The target is a TonB C-terminal domain-containing protein from Flavobacterium.

Target sequence, possibly a single domain: MKNSILLLFILFTQSLISQNIEPLSPIQKVLYDFETVQVKPEFPGGKEKFLEYVQINFKKSNINKNIKGSILANFIVEMDGSITNVAIIKDDGIKTGKTLKRILEESPKWLCGEHEGYHVRTKVDFTFEID

Starting nanobody, numbered sequentially along the chain: QVQLQESGGGLVQPGGSLRLSCAASGFTFDDYTLSWVRQAPGEGREWVSSIRGGGGSPYYADSVKGRFTIARDNVKNTLYLLMDSLKSDDTAVYYCARRRYIPAPPGGLYWGQGTQVTVSS

This is the structural model for those sequences.
């Protein structure tokens, strides 16, 4: 391969770059924290719709209605909006964490986080209060 | 054809205000996250602010929080940046950018041609 051919290819690619199209970046392989990501992942319709989704599906699972407490979970919103790596961190109720884990795993796709103009993976911490 | 055309830049004194506009055409405006990104002379590009379609929440870089406001008008297909309390550090070319948000495959980031903002006494 001749150095002159490489230089000519570089010059041609410079004129194409004027179209303001950027390639995918390794930034998309980094797992971002919810607090630091620029554009936060979001359930379709926002936080209120997310809480409604969880509450409705929690009620459908035939859990004892007298159970009270909180469940702490974290999960990853992937770049395609899917939910992965659901972990129950703390579960004050009997068998209620397992139910929340299933509900989160069955979630509709989310709007993924965005950072530096790229779709990114984001870790989300979630606390559910059993009323 | 995709077009993003920024306007509204200019020369202002410190403490002044400007409103930038970005007219968009050639794509379904509401399907995209829209962003303002700036580039000062000799610097890399710095993210300023973003807003999703569908009534999404605005997001801001720490350096502009409380001073800048992003807004979008989905009827006019126009993105705005209202800049108050401008400082010399805000001097840059401001670019409008778009990227498709979920549910969508990863896609190319597209940038406008930019508008110059100069904050000088």
């Amino acid at each position: 391969m001749k150095n002159s051919i490489l230089l000519l290819f570089i010059l041609f690619t410079q004129s194409l770059i004027s179209q303001n199209i950027e390639p995918l970046s390794p930034i998309q392989k980094v797992l971002y924290d919810f607090e630091t990501v620029q554009v936060k992942p979001e359930f379709p319709g926002g936080k209120e719709k997310f809480l409604e989704y969880v509450q409705i599906n929690f009620k459908k699972s035939n859990i004892n209605k007298n159970i009270k407490g909180s469940i702490l979970a974290n999960f990853i919103v992937e770049m395609d909006g899917s939910i992965t790596n659901v972990a129950i961190i703390k579960d004050d109720g009997i068998k209620t964490g397992k139910t929340l884990k299933r509900i989160l795993e069955e979630s509709p796709k989310w709007l993924c986080g965005e950072h530096e103009g790229y779709h990114v993976r984001t870790k989300v911490d979630f606390t559910f209060e059993i009323d | 054809q995709v077009q993003l055309q920024e306007s509204g830049g200019g020369l202002v004194q410190p403490g002044g205000s400007l409103r930038l506009s970005c007219a968009a055409s050639g794509f379904t405006f509401d399907d995209y996250t829209l962003s303002w990104v700036r580039q000062a002379p000799g610097e890399g590009r710095e993210w300023v602010s973003s807003i999703r379609g569908g009534g999404g929440s605005p997001y801001y870089a720490d350096s502009v929080k409380g001073r800048f406001t992003i807004a979008r008008d989905n009827v006019k297909n126009t993105l705005y940046l209202l800049m108050d309390s401008l400082k010399s550090d805000d001097t840059a070319v401001y670019y409008c950018a778009r990227r498709r948000y979920i549910p969508a495959p990863p896609g190319g980031l597209y940038w406008g041609q930019g508008t110059q903002v100069t904050v000088s006494s």

All structures and binding effects described here, however plausible, are computed predictions rather than measurements.

The first candidate carries the nanobody substitutions Arg52Glu in CDR2 and Tyr110Ser in CDR3. The takeaway is that predicted binding deteriorates sharply against the starting design, which remains the reference, the best design so far. Arg52 forms salt bridges with target Glu42 and Glu114, hydrogen-bonds to the backbone of target Lys40 and Cys112, and rests against target Val39 and Leu111. Tyr110 makes no stable contact. The variant cannot be placed reliably, perhaps because glutamate brings negative charge into an acidic site.

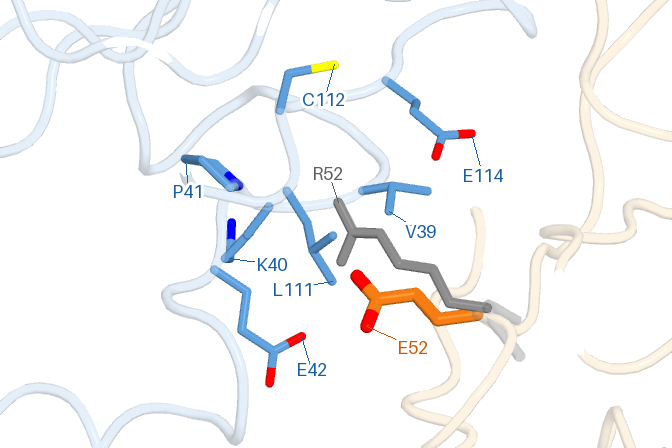
Arg52Glu overlaid on the reference pose, with the old side chain gray, the new one orange, and target residues, including Glu42 and Glu114, blue. Only one of the repeated predictions is pictured each time, with dashes for its possible hydrogen bonds; the discussion ignores those that don't recur across predictions.

For Tyr59Val in CDR2, predicted binding is far lower. The tyrosine lies along target Gln38, Val39 and Lys40, whereas the valine variant has no dependable pose. A short, branched side chain probably cannot cover the same stretch.

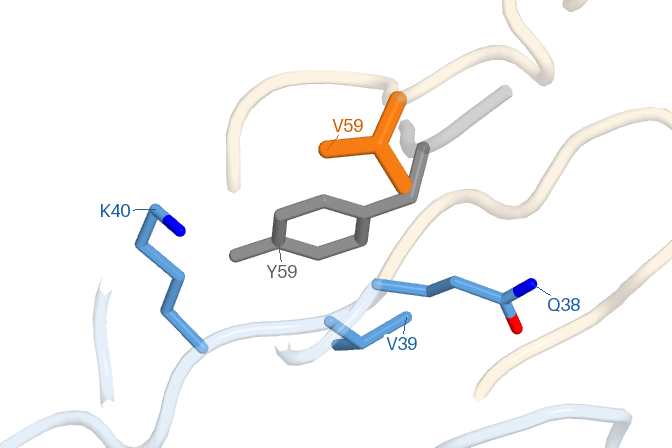
Tyr59Val beside target Gln38, Val39 and Lys40.

Relative to the reference, Ser50Asn in CDR2 with Arg99Gln in CDR3 greatly weakens the modelled association. Ser50 only grazes target Val39, while Arg99 lies against target Gly117, Tyr118 and His119. No convincing complex emerges, and either crowding at position 50 or loss of the long arginine could be responsible.

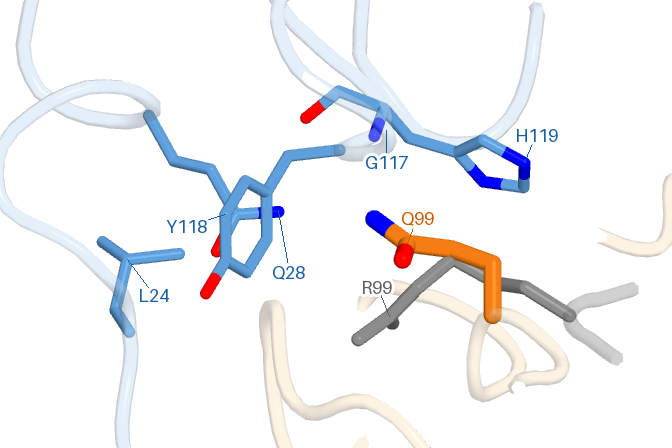
Arg99Gln near target Gly117, Tyr118 and His119.

Should Arg52Phe be adopted, the target is expected to be held far more weakly. The variant finds no reliable pose. Phenylalanine offers bulk but none of arginine's salt bridges or side-chain hydrogen bonds, suggesting that filling this site is not enough.

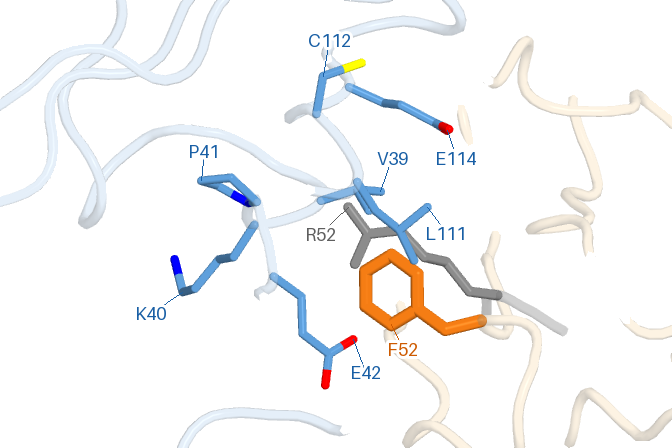
Arg52Phe among target Val39, Glu42, Leu111 and Glu114.

Next to the reference, the candidate combining Arg52Lys, Tyr59Arg and Arg99Ile is predicted to bind much worse. Its placement is uncertain, and the effects cannot be separated. Lysine keeps the charge at position 52 but lacks arginine's branched array of hydrogen-bond donors, while the other substitutions remove an aromatic ring and a long basic side chain from the interface.

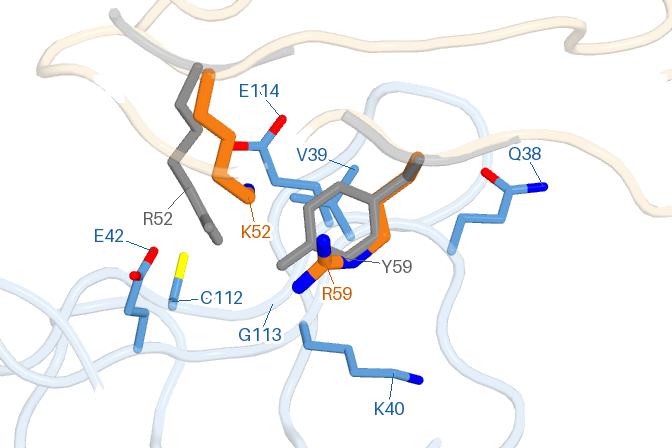
Arg52Lys and Tyr59Arg overlaid on the reference pose, near target Val39, Lys40, Glu42 and Glu114.

With Arg52His, the takeaway is that computed binding deteriorates. In a shifted pose, histidine contacts target Val39, Glu42 and Leu111 and keeps the hydrogen bond to the target's Lys40 backbone, but the salt bridges and the bond to target Cys112 disappear. Nanobody Trp47 gains contact with target Val39, and nanobody Tyr59 bonds to target Glu42, while nanobody Thr33 loses its bond to target Glu114. Retaining some polar contact may explain why the loss is milder than with phenylalanine.

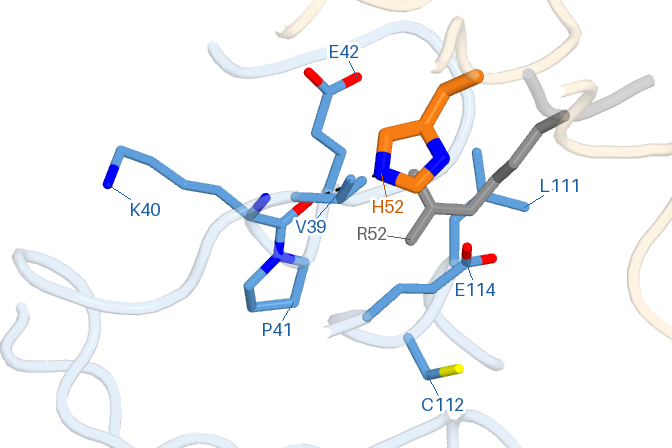
Arg52His among target Val39, Lys40, Glu42 and Leu111.

For Thr33Ile in CDR1 with Ile102Phe in CDR3, predicted binding is much lower. Thr33 touches and hydrogen-bonds to target Glu114, and Ile102 merely brushes target Met79. Losing the threonine hydroxyl beside a carboxylate is a plausible cause, but the variant has no trustworthy pose, and the added ring may also interfere.

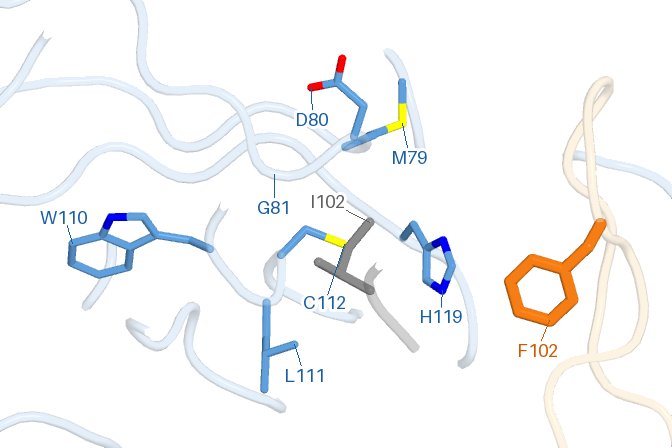
Ile102Phe overlaid on the reference pose, near target Met79, Trp110 and Leu111.

Relative to the reference, Gly55Ile in CDR2 strengthens the predicted association, and this candidate becomes the new reference. Glycine makes no lasting contact, whereas isoleucine settles against target Gly45. The pose shifts, and the backbone of nanobody Gly108 gains a hydrogen bond to target Tyr118. A target glycine leaves its main chain accessible, which probably suits a nonpolar side chain reaching toward it.

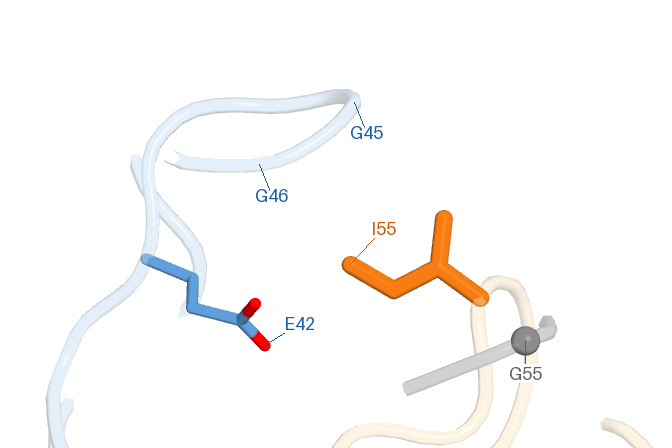
Gly55Ile near target Glu42, Gly45 and Gly46, with the earlier nanobody overlaid on the new pose.

Should Ser50Gly in CDR2 and Gly107Ile in CDR3 be adopted, the modelled hold on the target is far weaker. Position 50 loses its light touch on target Val39, and Ile107 only skims target Tyr118, to which the glycine backbone hydrogen-bonds. Nanobody Gly108 also loses its bond to that tyrosine, and nanobody Leu109 leaves target Glu116. A branched residue may distort this part of CDR3, although neither substitution is tested alone.

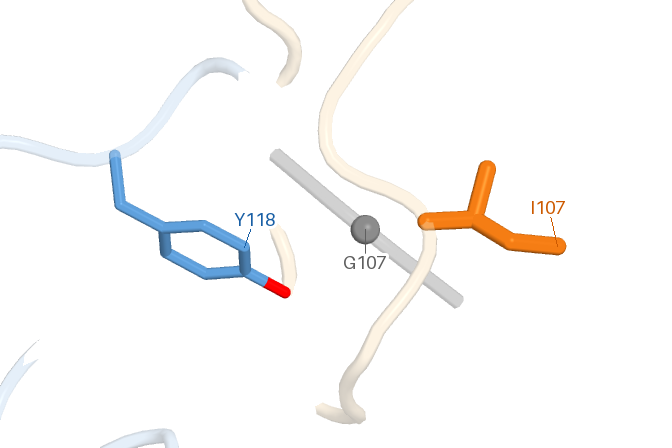
Gly107Ile beside target Tyr118.

Next to the reference, a variant with only Arg52Glu is predicted to bind far worse. Again no reliable pose replaces the arginine's network. With nanobody Tyr110 intact, this candidate shows that the charge-reversing substitution suffices for the loss, consistent with repulsion by target Glu42 and Glu114.

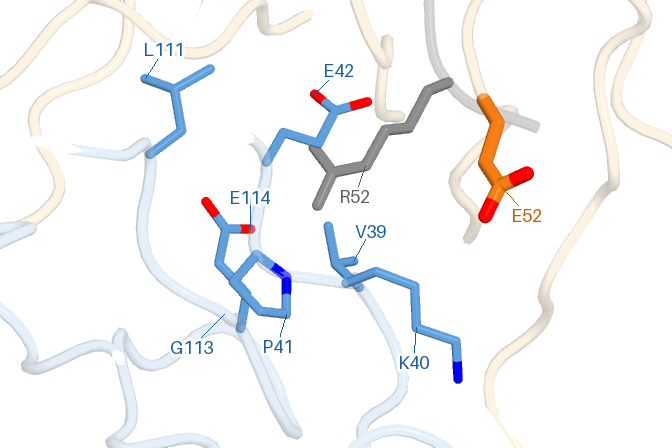
Arg52Glu among target Lys40, Glu42, Leu111 and Glu114.

The takeaway for Ala104Gly in CDR3 is that predicted binding holds about steady, so the reference is kept. Alanine only brushes target Glu22 and Tyr118, and glycine makes no persistent contact. The methyl group appears to contribute little.

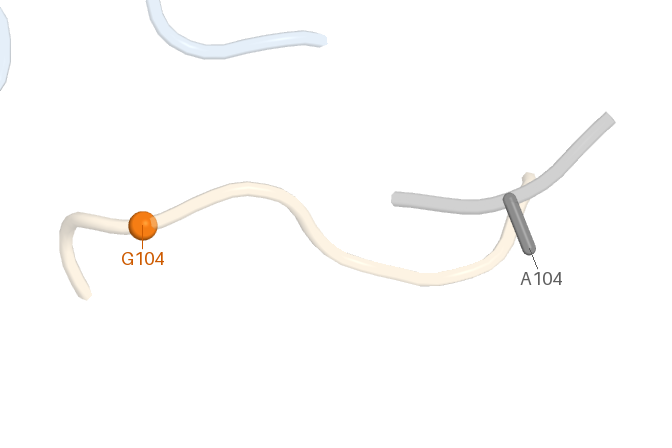
Ala104Gly, with the earlier nanobody overlaid on the new pose and no target residue close enough to draw.

For Pro105Ile with Gly108Ala, both in CDR3, computed binding is essentially unchanged, and neither is retained. Ile105 gains a glancing contact with target Tyr118. Position 108 exchanges its backbone hydrogen bond to that residue for light contact with target Gly117 and Tyr118. Either the bond is dispensable or the new contacts offset its loss.

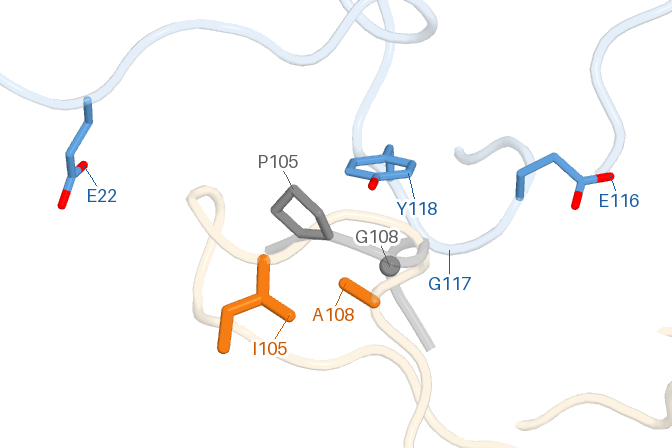
Gly108Ala and Pro105Ile near target Glu22, Glu116, Gly117 and Tyr118.

Relative to the reference, Arg52Gly severely weakens the modelled association. Removing the side chain removes its links to the target's glutamates and backbone, and no credible pose remains. Since glycine adds neither bulk nor negative charge, the result suggests that arginine's own interactions are needed.

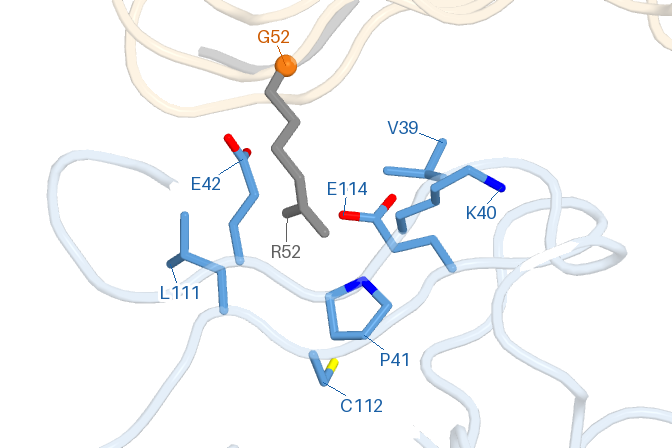
Arg52Gly overlaid on the reference pose, near target Lys40, Glu42, Cys112 and Glu114.

Should Ser57Gly in CDR2 be adopted, the target is predicted to be held much more weakly. The serine's hydrogen bond to target Glu42 vanishes and the pose shifts. Nanobody Tyr101 gains contact with target Leu111, but nanobody Arg99 and Gly108 lose their bonds to target His119 and Tyr118, respectively, and nanobody Leu109 parts from target Glu116. The small hydroxyl may therefore help position the whole interface.

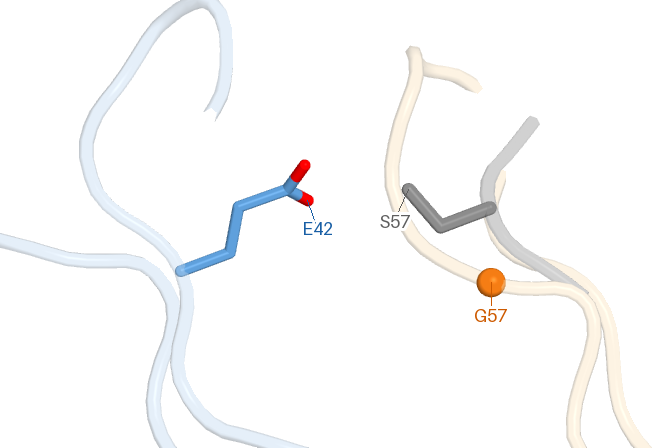
Ser57Gly beside target Glu42.

Next to the reference, the CDR3 variant with Tyr101Gly and Leu109Tyr is predicted to bind better, and both substitutions are carried forward. Position 101 has no stable contact before or after. Tyr109 preserves leucine's packing against target Glu116 and Gly117 and adds a hydrogen bond to that glycine's backbone, while nanobody Ile55 gains contact with target Glu42. Tyrosine's pairing of a flat ring with a hydroxyl plausibly suits this loop, although Gly101 may contribute indirectly.

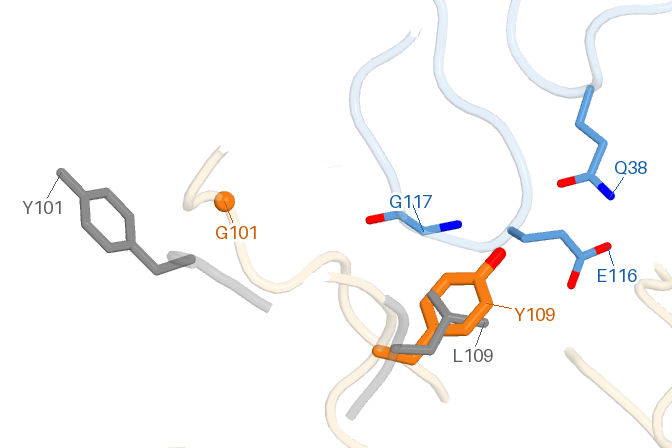
Leu109Tyr and Tyr101Gly with target Gln38, Glu116 and Gly117.

With Ile55Lys and Tyr59Gln in CDR2, the takeaway is that predicted binding deteriorates greatly. Lys55 meets target Gly45 in place of Glu42, and Gln59 keeps target Val39 and Lys40 but loses Gln38. A new backbone hydrogen bond from nanobody Ser57 to target Glu42 evidently does not compensate. Loss of the aromatic ring would fit the earlier results at position 59, but the lysine may share responsibility.

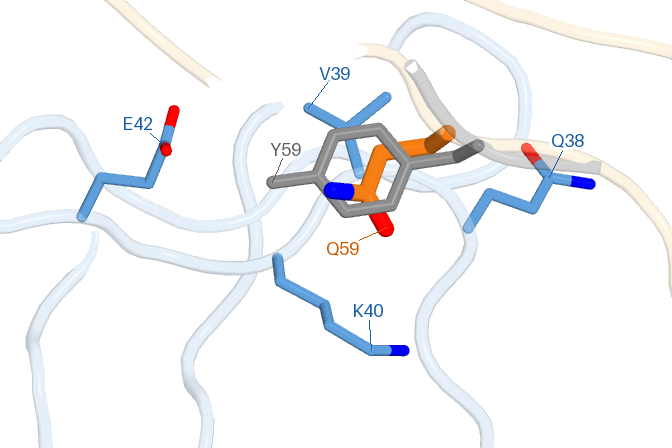
Tyr59Gln beside target Gln38, Val39, Lys40 and Glu42.

For Ser57Thr and Pro58Lys in CDR2 with Ala104Gly in CDR3, predicted binding is higher, and all three enter the reference. Thr57 maintains the hydrogen bond to target Glu42, Lys58 makes no more lasting contact than proline, and Gly104 grazes target His119. Nanobody Ile55 regains contact with target Gly45. Because Ala104Gly alone is neutral in an earlier reference, an adjustment of CDR2 seems the likelier cause, but the contacts do not clearly explain the gain.

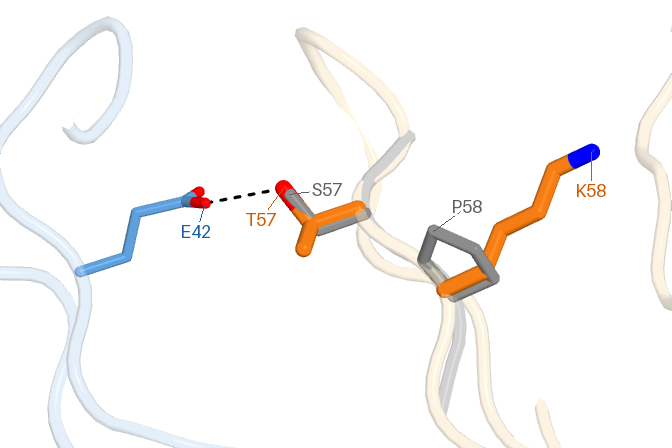
Ser57Thr and Pro58Lys near target Glu42.

This candidate is the best overall, with a confidently modelled interface and far better predicted binding than the starting nanobody. It carries Gly55Ile, Ser57Thr, Pro58Lys, Tyr101Gly, Ala104Gly and Leu109Tyr.

Final sequence: QVQLQESGGGLVQPGGSLRLSCAASGFTFDDYTLSWVRQAPGEGREWVSSIRGGIGTKYYADSVKGRFTIARDNVKNTLYLLMDSLKSDDTAVYYCARRRGIPGPPGGYYWGQGTQVTVSS

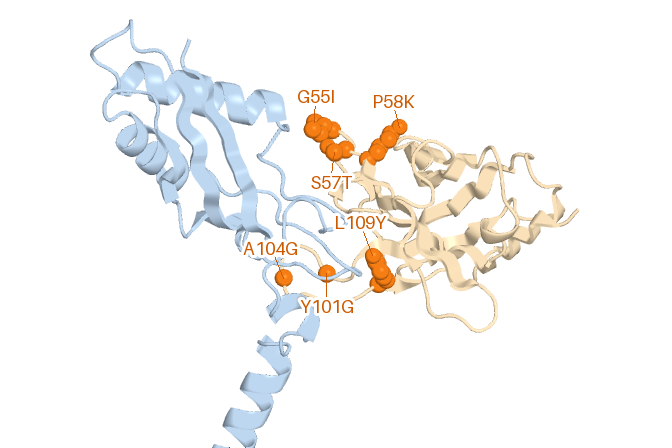
The final complex, with the target pale blue, the nanobody pale orange, and side chains that differ from the start as orange spheres.

Against this target, the predictions favor a binder that pairs with the glutamates and exposed backbone of its loops. The clearest preference is for arginine at nanobody position 52, which in the final model forms a salt bridge with target Glu114 and bonds to the backbone of target Lys40 and Cys112. Around it, they favor tyrosine at 59 along target Val39 and Lys40, a small hydroxyl residue at 57 for target Glu42, and isoleucine at 55 against target Glu42 and Gly45.

Support for nanobody Thr33, Arg99 and Tyr109 is less direct, since each changes only alongside other residues. In the final model, Thr33 hydrogen-bonds to target Glu114, Arg99 forms a salt bridge with that glutamate and bonds to target His119, and Tyr109 covers target Glu116 and Gly117. Nanobody Trp47 also rests on target Gln38, and nanobody Arg100 pairs with target Glu22, though neither is tested by substitution.

The predictions disfavor every tested replacement of nanobody Arg52 or Tyr59, as well as removal of the hydroxyl at 57. They also suggest caution in changing Ser50 or adding bulk at Gly107, while positions 104, 105 and 108 appear more tolerant. What they favor overall is keeping the polar core intact and adding packing and backbone hydrogen bonds at its edges.